# Reading the interface of a bS6 minibinder

The starting design is a 75-residue minibinder that lays its strands and nearby loops against the sheet of its target, the small ribosomal subunit protein bS6 from Desulfuromonadales.

Target sequence: MRTYENIMIVHPDKVADEYNAVVEKFKGVLTDLNANLLKVDEWGVRKLAYPVKKQGRGSYVLTVFEADPTIIDEYERRLRLDEAVIKFQTVLLEKGFVEEAAAAAEEGANAEEEE

Starting binder: GRRRRFRFRVIGRSRSGLLLLRDEKGDSFLIRLREGVVPNPEEMSEEEFIEEIKENLVEVDFVPPDEFLEYLRSQ

Here is the predicted structure of the unmutated complex.
């Protein structure tokens, strides 16, 4: 059982309900694979520093979860097959299982929605 | 406004070393630091924070804008 961090970029054409469906889909995939979801941080639609699959924008979604390492290949396979996900990266948090890191992960919560 | 001396605001940090930065126009970009390097701008001086970025920046997969790289070099 290890802690992982995944960042995915959702295609900018996925808006409102379609965007939410993508996020909920991958939360459900984690549950189906017996992962323990620790955090979902939606950083919103952002300009990309360089084009990704011809897109200059995308929505960043950060996910932190605990899982058996054996599920990571399948999780990434599902990400790779979904055309709504234009880029992703999963990393192992060898040093990140620290109580203080969980508290620090909440620092951006109050800025999620600005009107 | 709510002006800061540092031209870029940290609006997201991950435990793996990703930082989401926002410029004065509201445009955002990711940078990646070396695995496990996660500086907290609230717990260090601005100078220390900039130095951590300069020493640990990884330019793979999440390439920073040229304006940001030039800013770092000027510090």
């Amino acid at each position: 059982m290890r802690t992982y961090e995944n960042i995915m970029i959702v295609h900018p054409d996925k808006v409102a309900d379609e965007y939410n469906a993508v996020v909920e889909k991958f939360k459900g995939v984690l549950t189906d694979l017996n992962a323990n979801l620790l955090k979902v941080d939606e950083w919103g639609v952002r300009k990309l520093a360089y084009p990704v699959k011809k897109q200059g924008r995308g929505s960043y979604v950060l996910t932190v979860f605990e899982a058996d390492p054996t599920i990571i290949d399948e999780y990434e396979r599902r990400l790779r097959l979904d055309e709504a996900v234009i880029k992703f990266q999963t990393v192992l948090l060898e040093k990140g299982f620290v109580e203080e890191a969980a508290a620090a992960a909440e620092e951006g919560a109050n800025a999620e929605e600005e009107e | 406004g709510r002006r800061r001396r540092f031209r870029f605001r940290v609006i997201g940090r991950s435990r793996s070393g990703l930082l989401l930065l926002r410029d004065e126009k509201g445009d955002s970009f990711l940078i990646r630091l070396r695995e496990g390097v996660v500086p907290n701008p609230e717990e260090m001086s601005e100078e220390e924070f900039i130095e951590e970025i300069k020493e640990n920046l990884v330019e793979v997969d999440f390439v920073p804008p040229d304006e940001f790289l030039e800013y770092l070099r000027s510090q």

Binder residues L18, L20, L30 and F62 cover a patch that includes target I7, W43 and Y60. At one side, binder S14, R15 and S16 hydrogen-bond to target E5. At another, binder D27, S28 and F29 lie along target R46, K47 and A49.

All structures and binding outcomes here come from computer prediction, and none has been measured. Each mutant is made from the working design, the best so far, and replaces it only by coming out ahead.

## 1. R15→A/V58→K

What happens when the binder's loops receive R15→A/V58→K?

Prediction: Computed binding goes up, and this mutant becomes the working design. Binder A15 keeps the backbone hydrogen bond to target E5 and rests against target F97, whereas the arginine lay on L93. Position 58 makes no lasting contact either way. As the binder moves, its S14 gains target W43 and its D61 loses a backbone hydrogen bond to target K87. The long arginine seems dispensable, though the swaps cannot be credited separately.

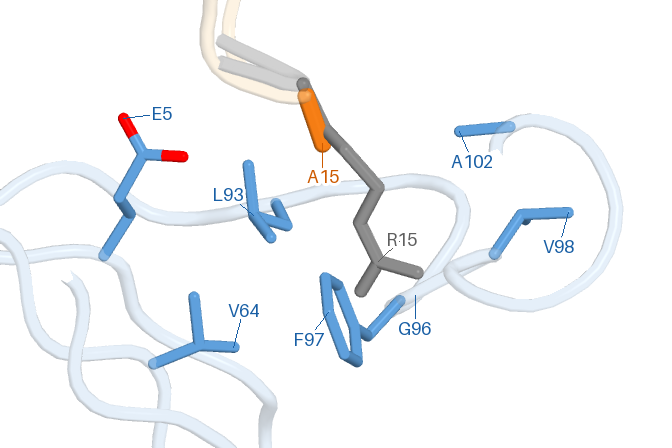
R15→A near target E5, L93 and F97, with the old side chain in gray, the new one in orange and target residues in blue. Each close-up shows one of several predicted models, with close polar atoms joined by dashes; some don't hold up in repeat predictions, and the text doesn't count them.

## 2. R13→E/M44→R

How does R13→E/M44→R, in the first strand and a loop, fare?

Prediction: The pair is strongly disfavored by the calculation, which finds no reliable placement for the binder. Binder R13 only grazed target W43, and M44 had no regular partner, so lost contacts explain little. A new glutamate might be repelled by the target's acidic tail, but either swap could be responsible.

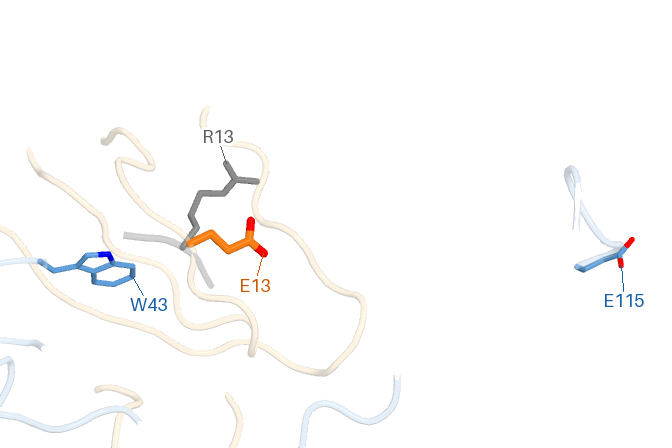
R13→E with target W43 and E115.

## 3. G12→S/S16→D

What does G12→S/S16→D do to the first strand and the loop after it?

Prediction: It is predicted to weaken binding greatly, leaving the binder's position uncertain. Binder G12 brushed target W43, while S16 hydrogen-bonded to target E5 through both backbone and side chain. Aspartate would put a negative charge beside that glutamate, a plausible cause, although the swap at 12 is not tested alone.

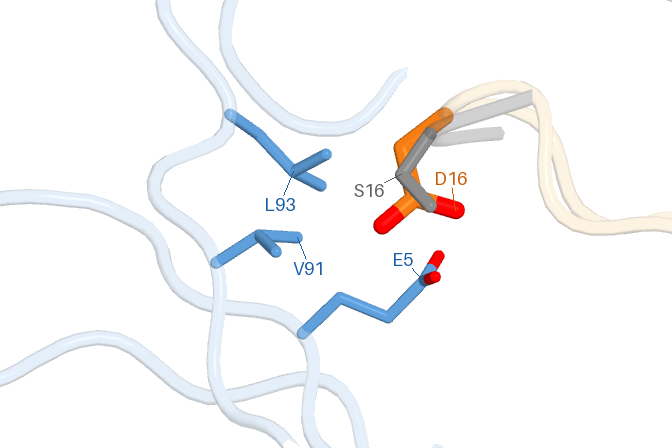
S16→D, overlaid on the earlier pose, with target E5, V91 and L93.

## 4. F6→W

Does F6→W, near the binder's N-terminus, change anything?

Prediction: The swap is predicted to be neutral, and the working design keeps F6. Neither ring stays in touch with the target, so the larger one presumably has nothing extra to cover.

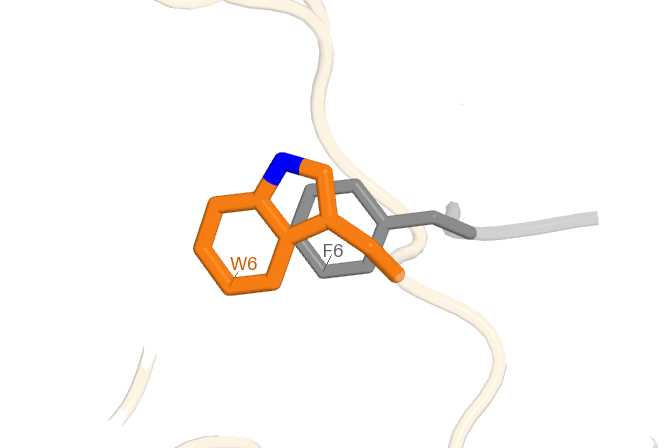
F6→W, with no target residue near enough to show.

## 5. S16→I/R32→E

What follows from S16→I/R32→E, in a loop and the third strand?

Prediction: This mutant comes out behind in the prediction. The binder adopts a different pose, in which its I16 nestles against target I7, Q89 and V91 but lacks the serine's hydrogen bonds to E5. Binder R32 hydrogen-bonded to target Q89 and leaned on V91, and E32 does neither. The new nonpolar contact apparently cannot make up for the combined losses.

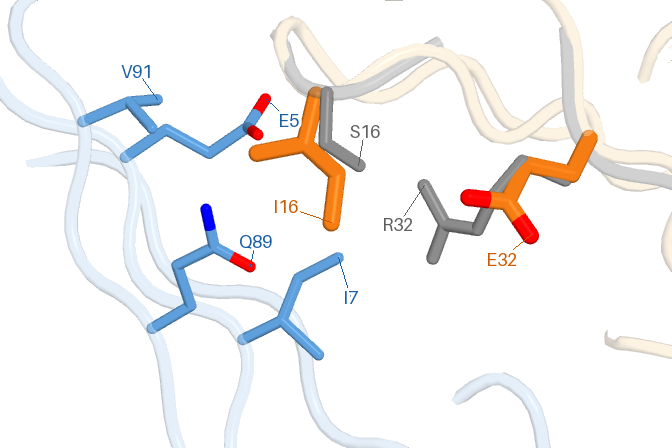
S16→I/R32→E with target E5, I7, Q89 and V91, the old binder overlaid on the new pose.

## 6. V60→S

How does the loop swap V60→S affect the binder?

Prediction: It is predicted to strengthen binding and is carried forward. The valine had no persistent contact, and the serine only skims target Q89. Next door, binder D61 recovers its backbone hydrogen bond to target K87 while giving up its contacts with Q89. A small, unbranched residue may let this loop settle more comfortably, making the benefit indirect.

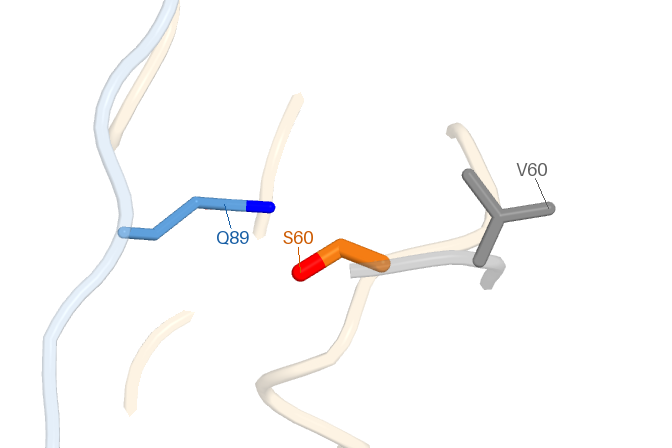
V60→S beside target Q89.

## 7. S16→Q/R32→H

What is the effect of S16→Q/R32→H?

Prediction: Computed binding goes down sharply. Binder Q16 hydrogen-bonds to the backbone and side chain of target E5 and reaches I7, Q89 and V91, but H32 loses the arginine's bond to Q89. The binder slides, gaining hydrogen bonds from its S28 to target R46 while its I11, S14 and L20 leave target R46, L62 and Y60, respectively. As in mutant 5, crowding at 16 and the loss of R32 are both possible causes.

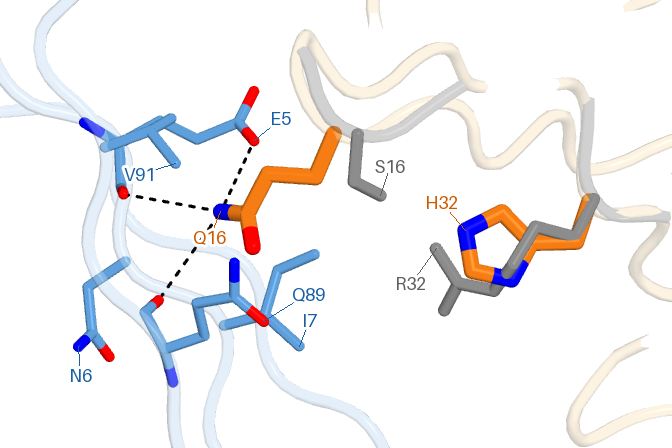
S16→Q/R32→H with target E5, I7, Q89 and V91, the old binder overlaid on the new pose.

## 8. E42→F/S60→R

How do the two loop swaps E42→F/S60→R perform together?

Prediction: They are predicted to be highly deleterious, and no dependable bound arrangement emerges. Binder E42 lay lightly against target E106, A109 and N110, and S60 against target Q89. Phenylalanine may suit that acidic tail poorly, or arginine may crowd the loop at 60, but such faint contacts cannot settle the matter.

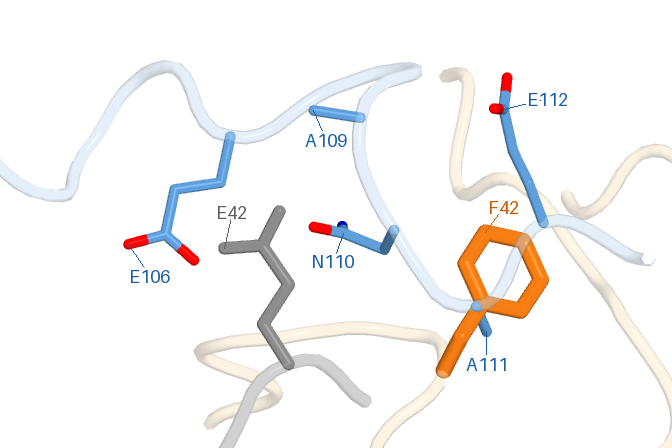
E42→F, overlaid on the earlier pose, with target E106, A109 and N110.

## 9. S14→F

What does the calculation make of S14→F in the first strand?

Prediction: The mutant comes out far behind. Binder S14 hydrogen-bonded to target E5 while fitting against W43 and L62, and phenylalanine retains only L62. Binder S16 also loses its backbone bond to E5, and binder L18 leaves W43. Gains elsewhere, including a salt bridge from binder R32 to target E5, do not compensate. This site appears to suit a small side chain that can donate a hydrogen bond.

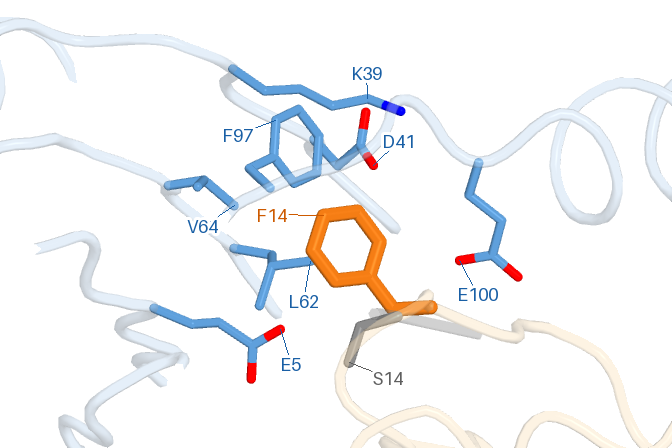
S14→F with target E5, L62 and V64.

## 10. R5→K

What comes of R5→K in the binder's N-terminal loop?

Prediction: Computed binding is essentially unchanged, so R5 stays. Both side chains are positive and neither engages the target consistently, which probably explains the indifference.

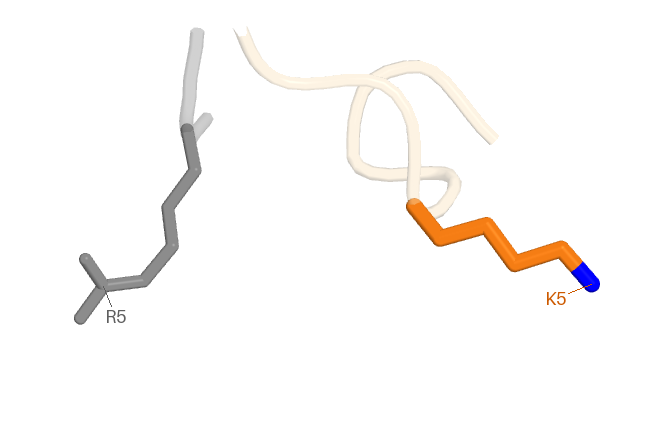
R5→K, the old binder overlaid on the new pose, with no target residue close enough to draw.

## 11. S28→Y

How does the third strand respond to S28→Y?

Prediction: This swap is predicted to weaken binding substantially. Binder Y28 preserves the serine's backbone pairing with target K47 and A49 and its contact with R46, even adding a hydrogen bond to R46. However, binder I11 loses target R46 and binder S14 loses target W43. The ring may disturb the fit of the first strand, a cost that a local hydrogen bond does not repay.

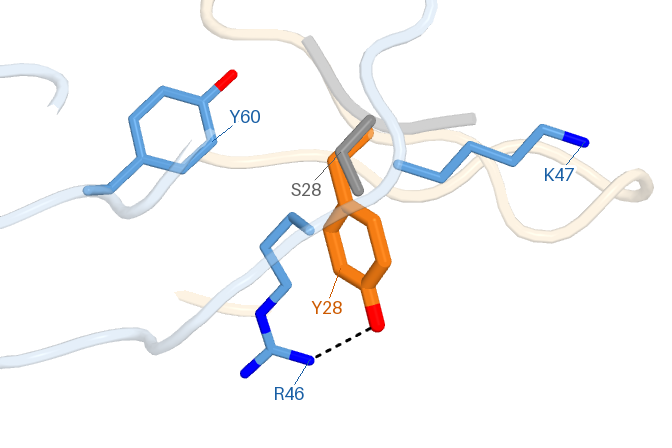
S28→Y with target R46, K47 and Y60.

## 12. E35→K/E42→F

What results from the loop pair E35→K/E42→F?

Prediction: The calculation disfavors it heavily. Binder K35 turns a like-charge encounter with target E94 into a salt bridge, but gives up the glutamate's contact with L93 and its hydrogen bonds to the backbone of E94 and K95. Binder F42 settles against target E107 and G108. Glutamate can accept bonds from backbone NH groups and lysine cannot, which may outweigh charge matching. Still, E42→F also appears in mutant 8 and could contribute to both declines.

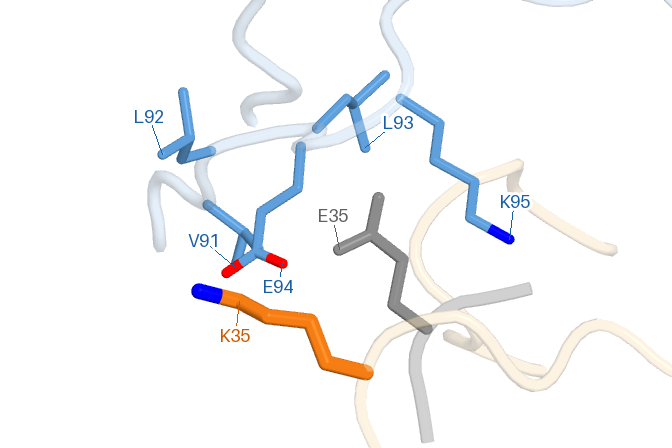
E35→K with target L93, E94 and K95.

## 13. P65→A

Where does the loop swap P65→A leave the design?

Prediction: It leaves computed binding much lower. Binder P65 rested on target Y50, a contact alanine does not maintain. The binder repositions, with its I11 trading target R46 for E106 and its S14 leaving target L62. Proline probably offers both a surface for the aromatic ring and stiffness for the loop.

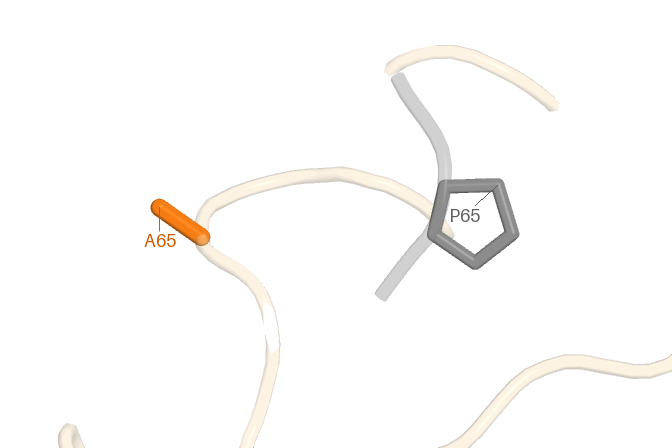
P65→A, the old binder overlaid on the new pose, with no target residue within drawing range.

## 14. R9→K/F62→Q

How does R9→K/F62→Q, in the first strand and a loop, compare?

Prediction: It falls far behind in the prediction. Binder F62 was seated among target I7, I9, K87 and Q89, whereas Q62 lies against Y50 instead. Binder K9 merely brushes target E112, where the arginine had no regular partner. The binder also moves, and its S28 loses backbone pairing with target A49. Vacating the aromatic seat is the likelier cause, though it is not isolated.

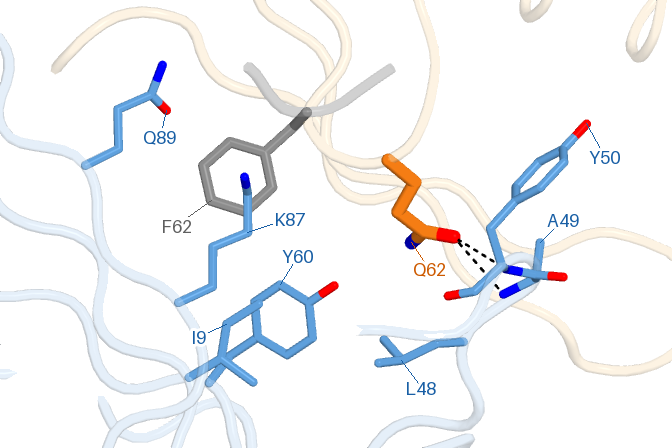
F62→Q with target I9, Y50, K87 and Q89.

## 15. F6→N/L30→I

What happens with F6→N/L30→I, in a loop and the third strand?

Prediction: The pair is predicted to be deleterious. Binder position 6 remains clear of the target. Binder I30 keeps the leucine's contact with target Y60 and adds W43 and R46, but the binder is displaced and its I11, S14 and L20 lose target R46, L62 and Y60, respectively. Isoleucine's branching near the backbone may alter the fit, although an effect of N6 on the fold cannot be excluded.

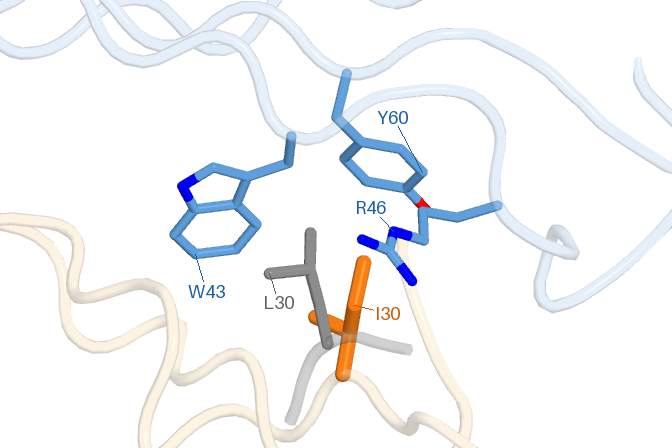
L30→I with target W43, R46 and Y60, the old binder overlaid on the new pose.

## 16. S28→R/E35→D

What is the outcome of S28→R/E35→D?

Prediction: Computed binding drops steeply, and the binder has no well-defined position. An arginine at binder 28 would bring bulk and positive charge beside target R46 and K47. Aspartate at binder 35 keeps the charge but may be too short to reach the backbone of target E94 and K95. Both inferences agree with mutants 11 and 12, without separating these swaps.

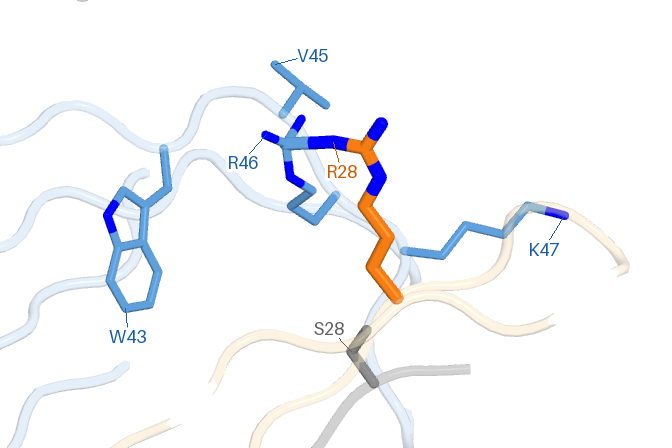
S28→R with target W43, R46 and K47.

## 17. I11→Y/V63→P

How does I11→Y/V63→P, in the first strand and a loop, turn out?

Prediction: The calculation favors it, making it the working design. Binder Y11 lies against target R46, as isoleucine did. Binder V63 only grazed target Y50, but P63 forms a backbone hydrogen bond with it. Binder L20, D61 and F62 gain target R46, Q89 and F88, respectively. Proline may hold the loop in a useful shape, though the tyrosine could share the credit.

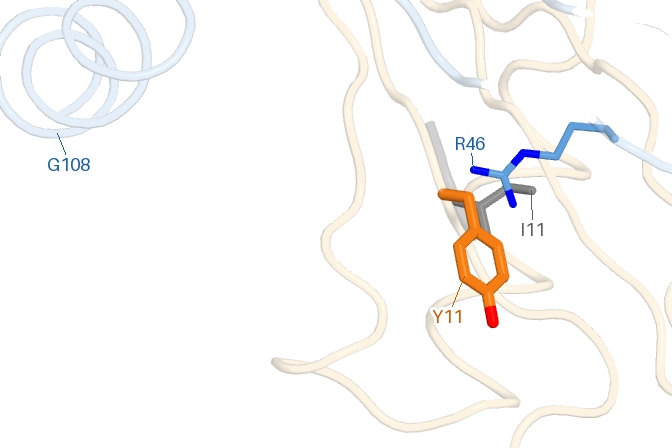
I11→Y with target R46 and G108.

## 18. Y11→V/G12→R/S16→A/E52→V

What does Y11→V/G12→R/S16→A/E52→V do across the first strand, a loop and the first helix?

Prediction: The combination is predicted to be beneficial and is kept. Binder R12 lies on target W43, which glycine hardly reached, and forms a salt bridge with E113 despite approaching the positive R46. Binder V11 touches target R46 more lightly than tyrosine did, and helix position 52 stays out of contact.

Binder A16 rests on target L93 and drops the serine's bonds to E5. Binder A15 also loses its backbone bond to target E5, while binder R32 gains a salt bridge there. The new charge pairs may offset those losses, but no swap is tested alone.

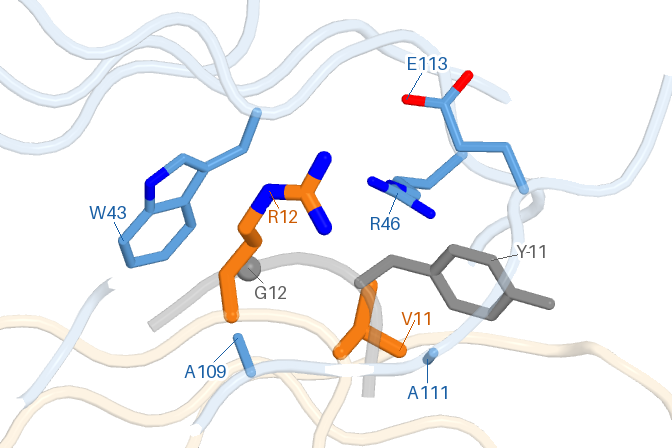
G12→R and Y11→V with target W43, R46, A109 and E113.

## The resulting design

Mutant 18 is the best overall, far ahead of the start in predicted binding and with a confidently modelled interface. Relative to the starting binder, it carries I11→V/G12→R/R15→A/S16→A/E52→V/V58→K/V60→S/V63→P.

Final binder: GRRRRFRFRVVRRSAAGLLLLRDEKGDSFLIRLREGVVPNPEEMSEEEFIEVIKENLKESDFPPPDEFLEYLRSQ

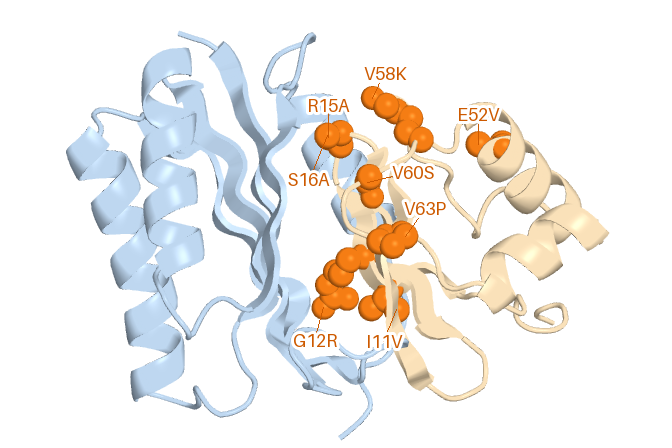
The final complex, with the target in pale blue, the binder in pale orange and side chains that differ from the start as orange spheres.

## What this target wants

The predictions favor nonpolar cover for target I7, I9, W43 and Y60, supplied by binder L18, L20, L30 and F62. Around target E5 and Q89, they favor a small hydrogen-bond donor at binder 14 and an arginine at 32. Binder 16 does best with serine or alanine, so its bonds to E5 appear replaceable.

At the edges, the calculation favors a small residue at binder 28 pairing with the backbone of target K47 and A49, and a glutamate at binder 35 reaching the backbone of target E94 and K95. It also favors binder S60 and P65 in the loop near target K87 and Y50. Binder R12 and P63 belong to favored combinations, with their individual contributions unresolved.

The clearest things to avoid are large aromatic rings at binder 14 or 28 and alanine in place of P65. Mutants with a larger residue at binder 16, phenylalanine at 42, or a replacement for R32, E35 or F62 are also disfavored, though always alongside another swap. A new contact is not enough in these predictions if it unseats the rest of the interface.